The site on this bacterial CoA-binding domain protein poses a mixed chemical problem. Much of it is made of loops, where proline, glycine and tyrosine lie among polar and charged residues, and nearby helices add hydrophobic side chains. A binder has to fit this uneven surface while accommodating polar groups that would otherwise face water. All structures here are modeled, so every effect on binding is a prediction rather than a measurement.

Target sequence: MKNEKVVILGASDKSDRYSYKAMKMLEENGHEVILVHPTLESVEGKKVLHSLSDVKDSVDTLTMYVNPKISSTMKNEIVALRPKRVILNPGTENSELESVLKKAGISCEHACTLVLLTTDQF

Starting design, a minibinder of 63 residues: SRLKRELKRLSRAIDAVLAKMRGAEAQIYRLHSIVFKAQDGDDDELRKGIGEIRELLAIVRAQ

Structure prediction before any mutation:
Amino acid sequence: MKNEKVVILGASDKSDRYSYKAMKMLEENGHEVILVHPTLESVEGKKVLHSLSDVKDSVDTLTMYVNPKISSTMKNEIVALRPKRVILNPGTENSELESVLKKAGISCEHACTLVLLTTDQF
Amino acid sequence: SRLKRELKRLSRAIDAVLAKMRGAEAQIYRLHSIVFKAQDGDDDELRKGIGEIRELLAIVRAQ
């Protein structure tokens, strides 16, 4: 019932990708979804932002769907975004990023966004 | 009392159900990780991921 503003880093227009499934399920659960990917233009008519710096509003949750090599290049942008929490989905774990987030006072957890939504834990 | 003992027995049965649910969530987490890591890989990486998924699913389905 609580509506969050959620940024998906690593958005996809491929329906078999977990970030695409997360987008659909987040919307089905009443959340506002902001899509971020460096080159993708749109997904099902929704605009895709090419940088986290293009996100204008406050963010409740940043859910990560990029590999650690990519997220390691984005530490400053993630801190500048100041999400209330960061979710590192399965396979995206990044201890360097986690250390930076802890020092910046940003909550970070290892979880599957789809499981959280399915079990009403989001 | 007999009722209190029955309630305690049922409470332990509920704990066992929770343990199975948490086990399933852990297996889903692991399966998702394998897919995510393999999905953009070459044929060798895909073959390895598929093999790992098949093994884990066989174990999960046997339970």
């Amino acid at each position: 019932m609580k509506n969050e503003k959620v940024v998906i880093l690593g958005a996809s227009d491929k329906s078999d990708r977990y970030s695409y499934k997360a987008m659909k399920m987040l919307e089905e659960n009443g959340h506002e979804v902001i899509l971020v990917h460096p080159t993708l233009e749109s997904v099902e008519g929704k605009k895709v932002l090419h940088s986290l710096s293009d996100v204008k509003d406050s963010v409740d949750t940043l859910t990560m769907y990029v590999n650690p090599k990519i997220s390691s290049t984005m530490k400053n942008e993630i801190v500048a975004l100041r999400p209330k929490r960061v979710i590192l989905n399965p396979g995206t774990e990044n201890s360097e990023l986690e250390s930076v987030l802890k020092k910046a006072g940003i909550s970070c957890e290892h979880a599957c966004t789809l499981v959280l939504l399915t079990t009403d834990q989001f | 009392s007999r009722l209190k003992r029955e309630l305690k027995r049922l409470s332990r049965a509920i704990d066992a159900v929770l343990a199975k649910m948490r086990g399933a969530e852990a297996q889903i987490y692991r399966l998702h990780s394998i897919v995510f890591k393999a999905q953009d890989g070459d044929d060798d990486e895909l073959r390895k991921g598929i093999g790992e998924i098949r093994e884990l699913l066989a174990i999960v389905r046997a339970q």

The binder meets the target through its helix 2. Each trial makes one replacement in the baseline, the best design so far, and is compared with it.

## Trial 1: H32->M

What happens when H32->M puts a flexible, nonpolar side chain in the middle of the binder's helix 2?

Result: With H32->M, computed binding stays about the same. Histidine rests against target Y18, P90 and C112, and methionine reaches the same residues. This suggests that covering the patch does not require histidine's ring or its polar nitrogens. The baseline keeps H32.

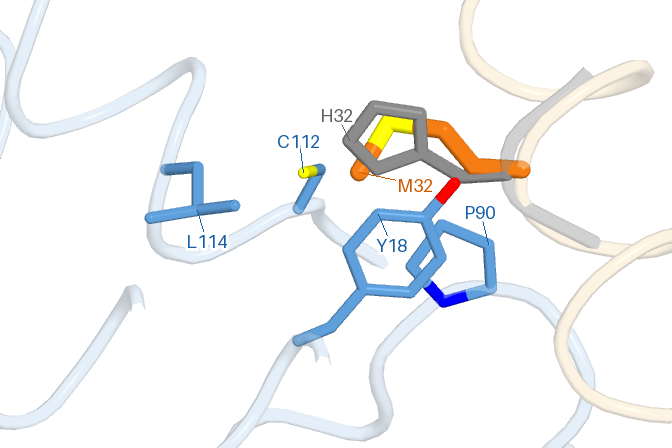
H32->M, with the old side chain in gray, the new one in orange and target Y18, P90, C112 and L114 in blue. The close-ups each come from a single predicted structure, whose polar contacts are dashed; the text counts only contacts that most of the models share.

## Trial 2: A24->P

How does the design respond to A24->P, in the binder loop just before helix 2?

Result: A24->P makes a better predicted binder and enters the baseline. Neither residue has a steady contact with the target, but contacts appear on helix 1: binder K8 meets target D16, while binder S11 hydrogen-bonds to target K21 and binder D15 lies against that same lysine. Proline restricts the backbone, so it may help by settling how the helices are presented.

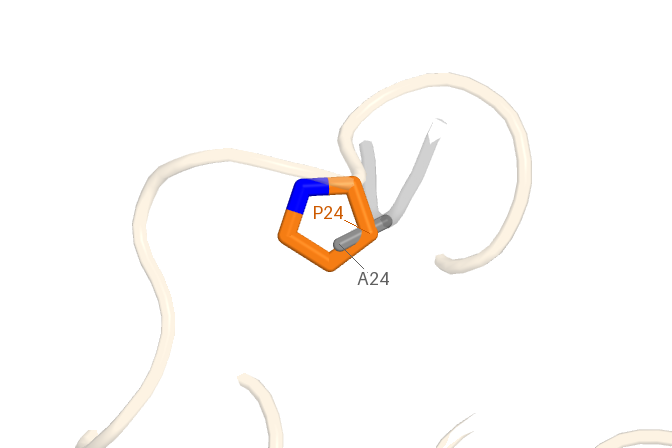
A24->P on the binder, with no target residue close enough to be drawn.

## Trial 3: R54->K

Does exchanging one positive side chain for another, R54->K in the binder's helix 3, make a difference?

Result: R54->K ranks about level with the baseline. Neither side chain engages the target steadily, and the charge is preserved, so there is probably little for the interface to respond to. R54 stays.

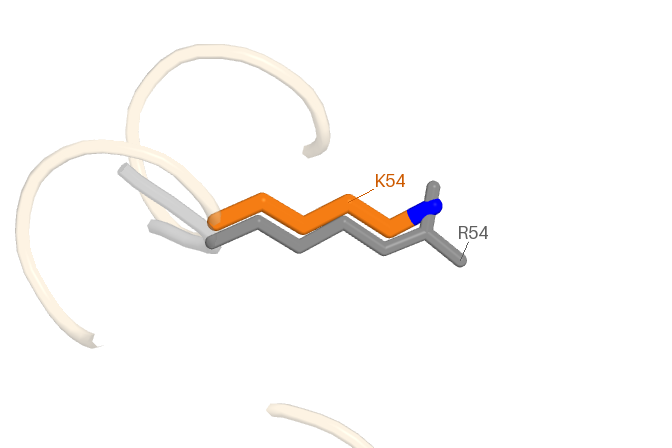
R54->K on the binder, with no target residue near enough to show.

## Trial 4: E25->Q

What does E25->Q do by removing a negative charge at the start of the binder's helix 2?

Result: E25->Q leaves predicted affinity essentially unchanged. Glutamate lies against target V115 and hydrogen-bonds to target Q121, whereas glutamine keeps only the V115 contact. The hydrogen bond appears to add little, perhaps because water can satisfy the same groups. The baseline retains E25.

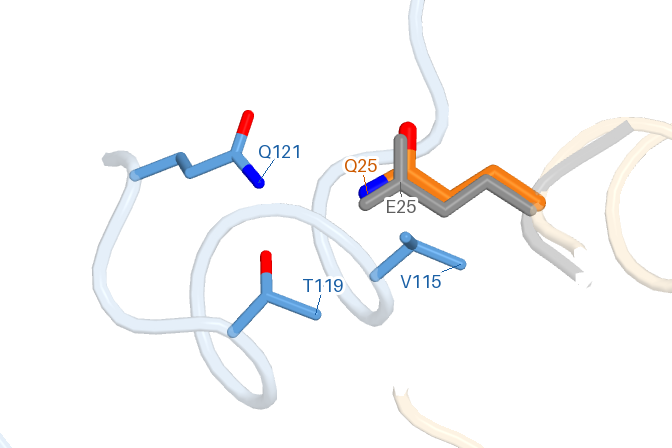
E25->Q beside target V115, T119 and Q121.

## Trial 5: F36->M

In the binder's helix 2, F36->M trades an aromatic ring for a flexible hydrophobic chain. How does it fare?

Result: Computed binding goes down with F36->M. Phenylalanine touches two target loops, at Y65, V66 and N67 on one and G91 and T92 on the other. The methionine design cannot be placed reliably on the target, so its contacts are unknown. A broad, rigid ring may bridge these loops in a way that a thin chain cannot. F36 remains.

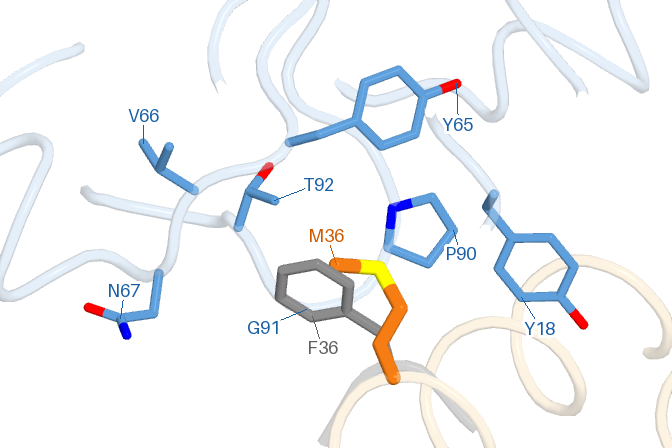
F36->M among target Y18, Y65, V66, N67, P90, G91 and T92.

## Trial 6: F36->H

What if binder position 36 takes a different aromatic ring, through F36->H?

Result: F36->H gives a far poorer predicted binder and is set aside. Where phenylalanine spans the target's Y65 and G91 loops, histidine yields no dependable bound arrangement to inspect. Its ring is smaller and more polar, which suggests that aromatic character is insufficient without phenylalanine's size and nonpolar surface.

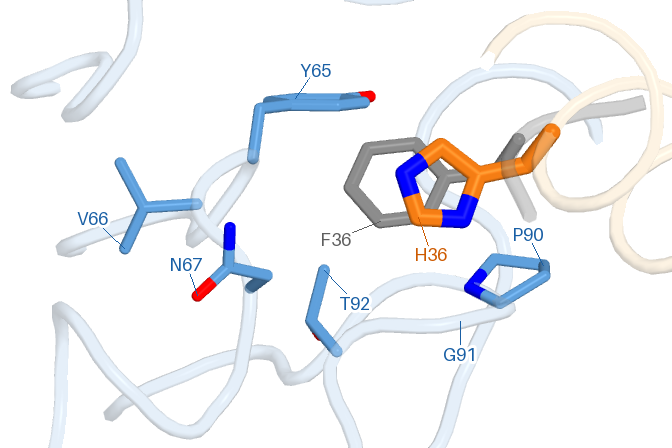
F36->H with target Y65, V66, N67, P90, G91 and T92.

## Trial 7: I53->L

The replacement I53->L moves a side-chain branch in the binder's helix 3. What follows?

Result: I53->L is predicted to boost binding greatly, and it joins P24 in the baseline. Neither isomer makes steady contact with the target. Elsewhere, the contact between binder K8 and target D16 becomes a salt bridge, while binder S11 and D15 lose their contacts with target K21. These changes do not clearly explain so large a gain. Leucine generally suits helices better than isoleucine and may improve the binder's internal packing.

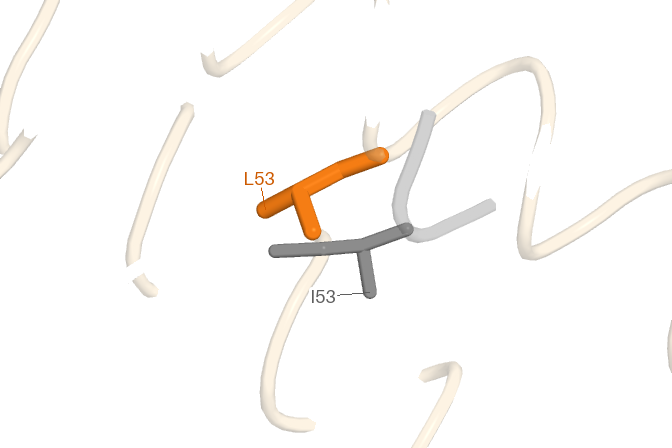
I53->L on the binder, with no target residue within drawing range.

## Trial 8: D15->E

What is the effect of lengthening an acidic side chain in the binder's helix 1 with D15->E?

Result: Computed binding holds about steady after D15->E. Aspartate has no lasting target contact in this baseline, while glutamate reaches target K21 and forms a salt bridge. The cost of ordering two flexible chains and displacing their water may offset the attraction. D15 is kept.

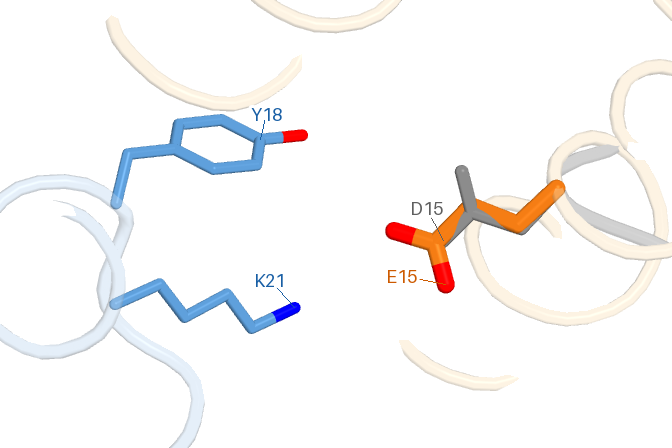
D15->E near target Y18 and K21.

## Trial 9: V35->L

How does a larger hydrophobic residue, introduced by V35->L in the binder's helix 2, affect the design?

Result: V35->L is expected to reduce affinity sharply. Both side chains lie against target Y18, so the contact partner alone does not explain the drop. One possibility is that compact valine fits the space beside the tyrosine, while leucine's extra reach hinders close seating of the helix. The baseline keeps V35.

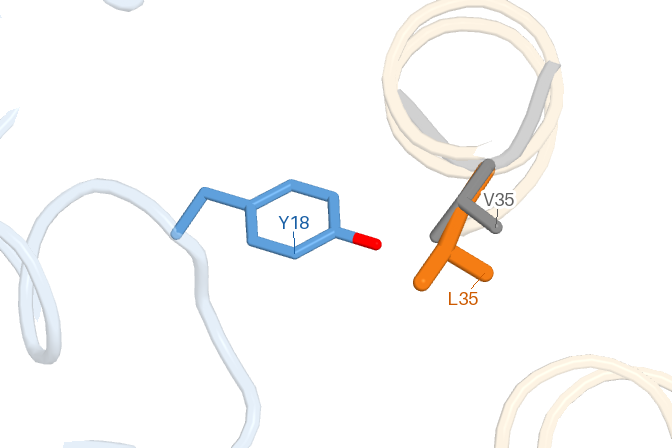
V35->L next to target Y18.

## Trial 10: F36->I

What comes of F36->I, which places a branched aliphatic side chain at binder position 36?

Result: The F36->I design ranks lower. Isoleucine keeps target Y65 and G91 and picks up Y18, but loses V66, N67 and T92. Binder K8 also gains a packing contact with target D16. The shorter side chain seems unable to cover the two loops as phenylalanine does, despite being hydrophobic. F36 stays.

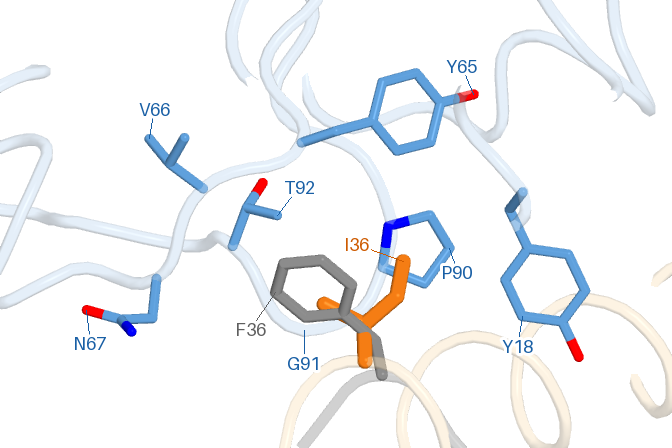
F36->I amid target Y18, Y65, V66, N67, P90, G91 and T92.

## Trial 11: Y29->N

In the binder's helix 2, Y29->N swaps a large ring for a small amide. Where does this design rank?

Result: Y29->N ranks alongside the baseline. Tyrosine contacts target P90 and A111 and hydrogen-bonds to target E93, while asparagine retains only P90. Binder K8 adds packing against target D16. The lost contacts may be worth little, or may be offset elsewhere. The replacement is not carried forward.

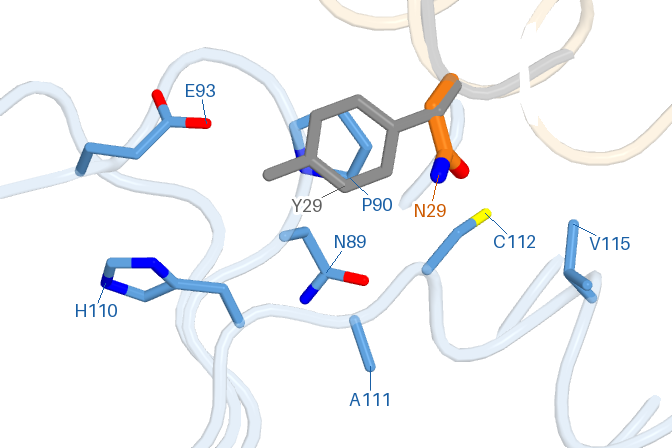
Y29->N with target residues including P90, E93 and A111.

## Trial 12: Y29->F

What happens if the binder loses only that tyrosine's hydroxyl, through Y29->F?

Result: Y29->F is a comparable predicted binder. The ring still sits against target P90 and A111, the hydrogen bond to target E93 disappears, and binder K8 again gains packing with target D16. Together with the asparagine result, this suggests that the hydrogen bond is dispensable. Y29 remains in the baseline.

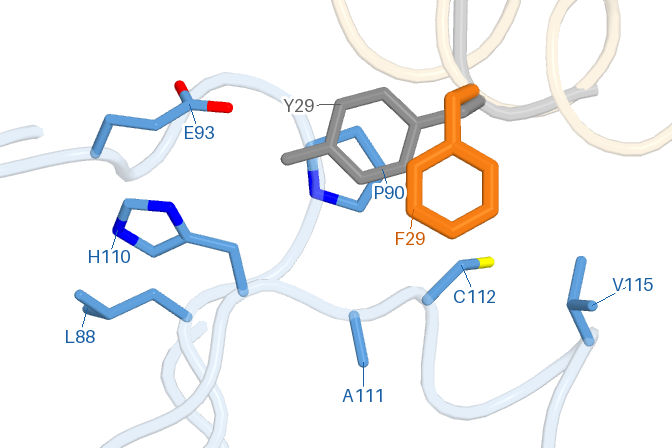
Y29->F with target residues including L88, P90, E93 and A111.

## Trial 13: K8->E

How does reversing a charge in the binder's helix 1, with K8->E, play out?

Result: Expected affinity is about the same with K8->E. Lysine forms a salt bridge with target D16, whereas glutamate puts a like charge near it. Even this switch is tolerated, possibly because water screens the charges and the side chains can move. The bridge is therefore an unlikely explanation for the gain from I53->L. K8 is retained.

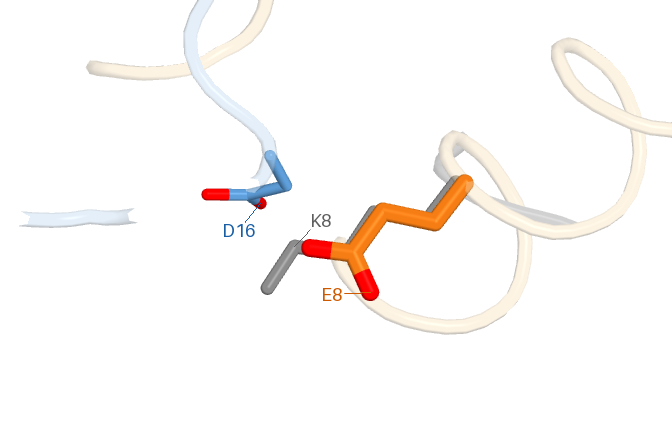
K8->E beside target D16.

## Trial 14: K37->Y

What does an aromatic ring do in place of lysine, with K37->Y in the binder's helix 2?

Result: K37->Y is predicted to diminish binding. Lysine lies against target G91, but tyrosine finds no steady partner. Glycine leaves the loop backbone accessible, and a slender, flexible chain may follow that surface more easily than a bulky ring. Loss of the positive charge could also contribute. The baseline keeps K37.

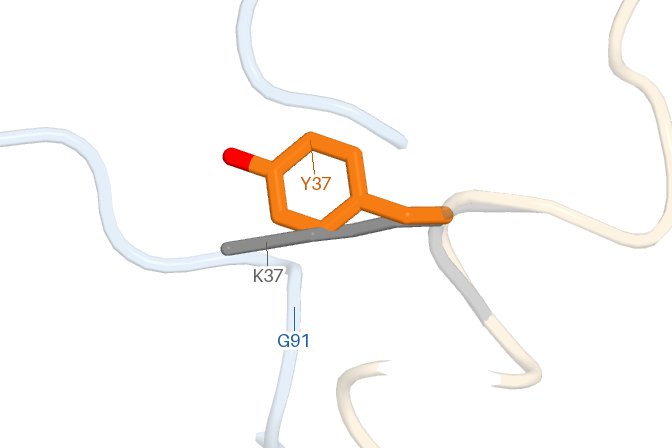
K37->Y near target G91.

## Trial 15: E25->Q

How does the binder replacement E25->Q behave now that the baseline includes L53?

Result: E25->Q again leaves computed binding about where it was. Both side chains touch target V115, and in this baseline glutamate has no hydrogen bond to target Q121 to lose. The charge appears unimportant in either background. E25 stays.

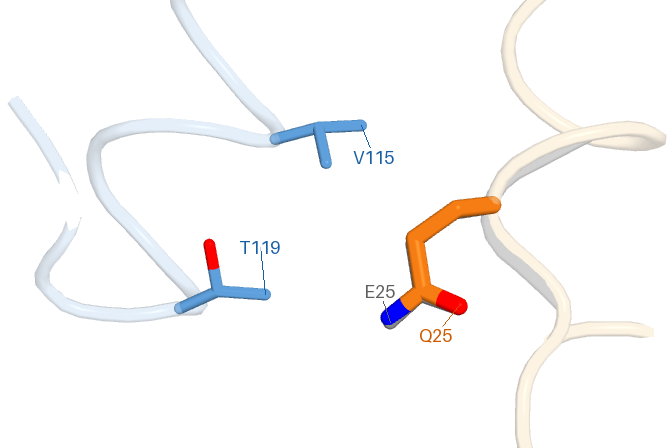
E25->Q alongside target V115 and T119.

## Trial 16: Q39->E

What does Q39->E bring by adding a negative charge at the end of the binder's helix 2?

Result: Q39->E ranks about even with the baseline. Glutamine rests against target R17, and glutamate keeps that contact while adding a salt bridge. Binder D40 already pairs with this arginine, so a second acid may have little to offer. Q39 is kept.

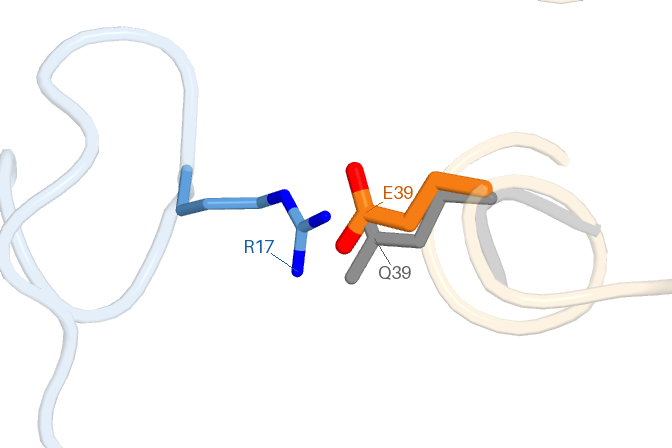
Q39->E next to target R17.

## Trial 17: F36->L

How does leucine, which branches farther from the backbone than isoleucine, fare in the binder replacement F36->L?

Result: Computed binding goes down steeply with F36->L. Phenylalanine's contacts with target Y65, V66, N67, G91 and T92 all vanish, leucine touches only target Y18, and the binder shifts position. This supports the inference that the phenyl ring helps locate the binder on the target. F36 remains.

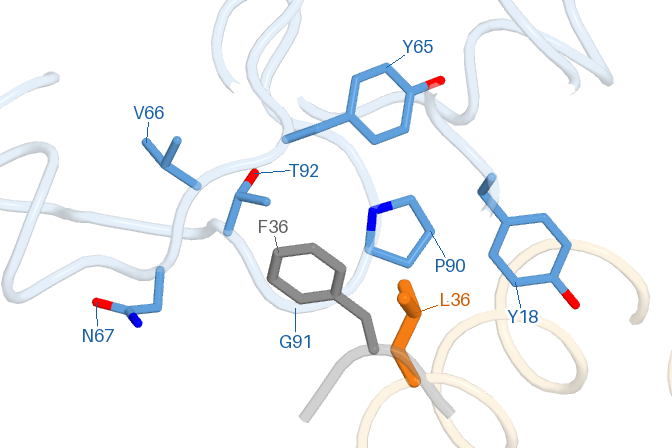
F36->L among target Y18, Y65, V66, N67, P90, G91 and T92.

## What the predictions favor

The best design carries A24->P and I53->L and is a far better predicted binder than the start, with a confidently modeled interface.

Final sequence: SRLKRELKRLSRAIDAVLAKMRGPEAQIYRLHSIVFKAQDGDDDELRKGIGELRELLAIVRAQ

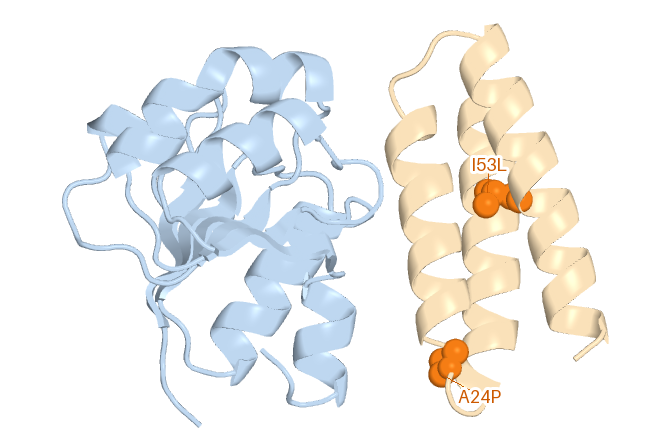
The final complex, with the target in pale blue, the binder in pale orange and the side chains from A24->P and I53->L as orange spheres.

The predictions favor a binder whose helix 2 carries the interface, with phenylalanine at position 36 spanning the target's Y65 and G91 loops. On either side of it, they prefer compact valine at binder position 35, against target Y18, and flexible lysine at 37, against target G91. Behind this face, they favor proline at binder position 24 and leucine at 53, which probably act through the binder's own shape, since neither steadily touches the target.

Other contact positions allow more freedom. Binder position 32 accepts histidine or methionine against target Y18, P90 and C112. Binder position 29 accepts tyrosine, phenylalanine or asparagine near target P90, and 25 accepts an acid or an amide by target V115. Binder I28, S33 and D40 contact target V115, P90 and R17 respectively, but their preferences are untested.

The replacements to avoid, by these predictions, are methionine, histidine, isoleucine or leucine at binder position 36, leucine at 35 and tyrosine at 37. Extra salt bridges to target K21 or R17 bring no clear computed gain, so the priority is to preserve the close fit around the binder's phenyl ring and the fold that supports it.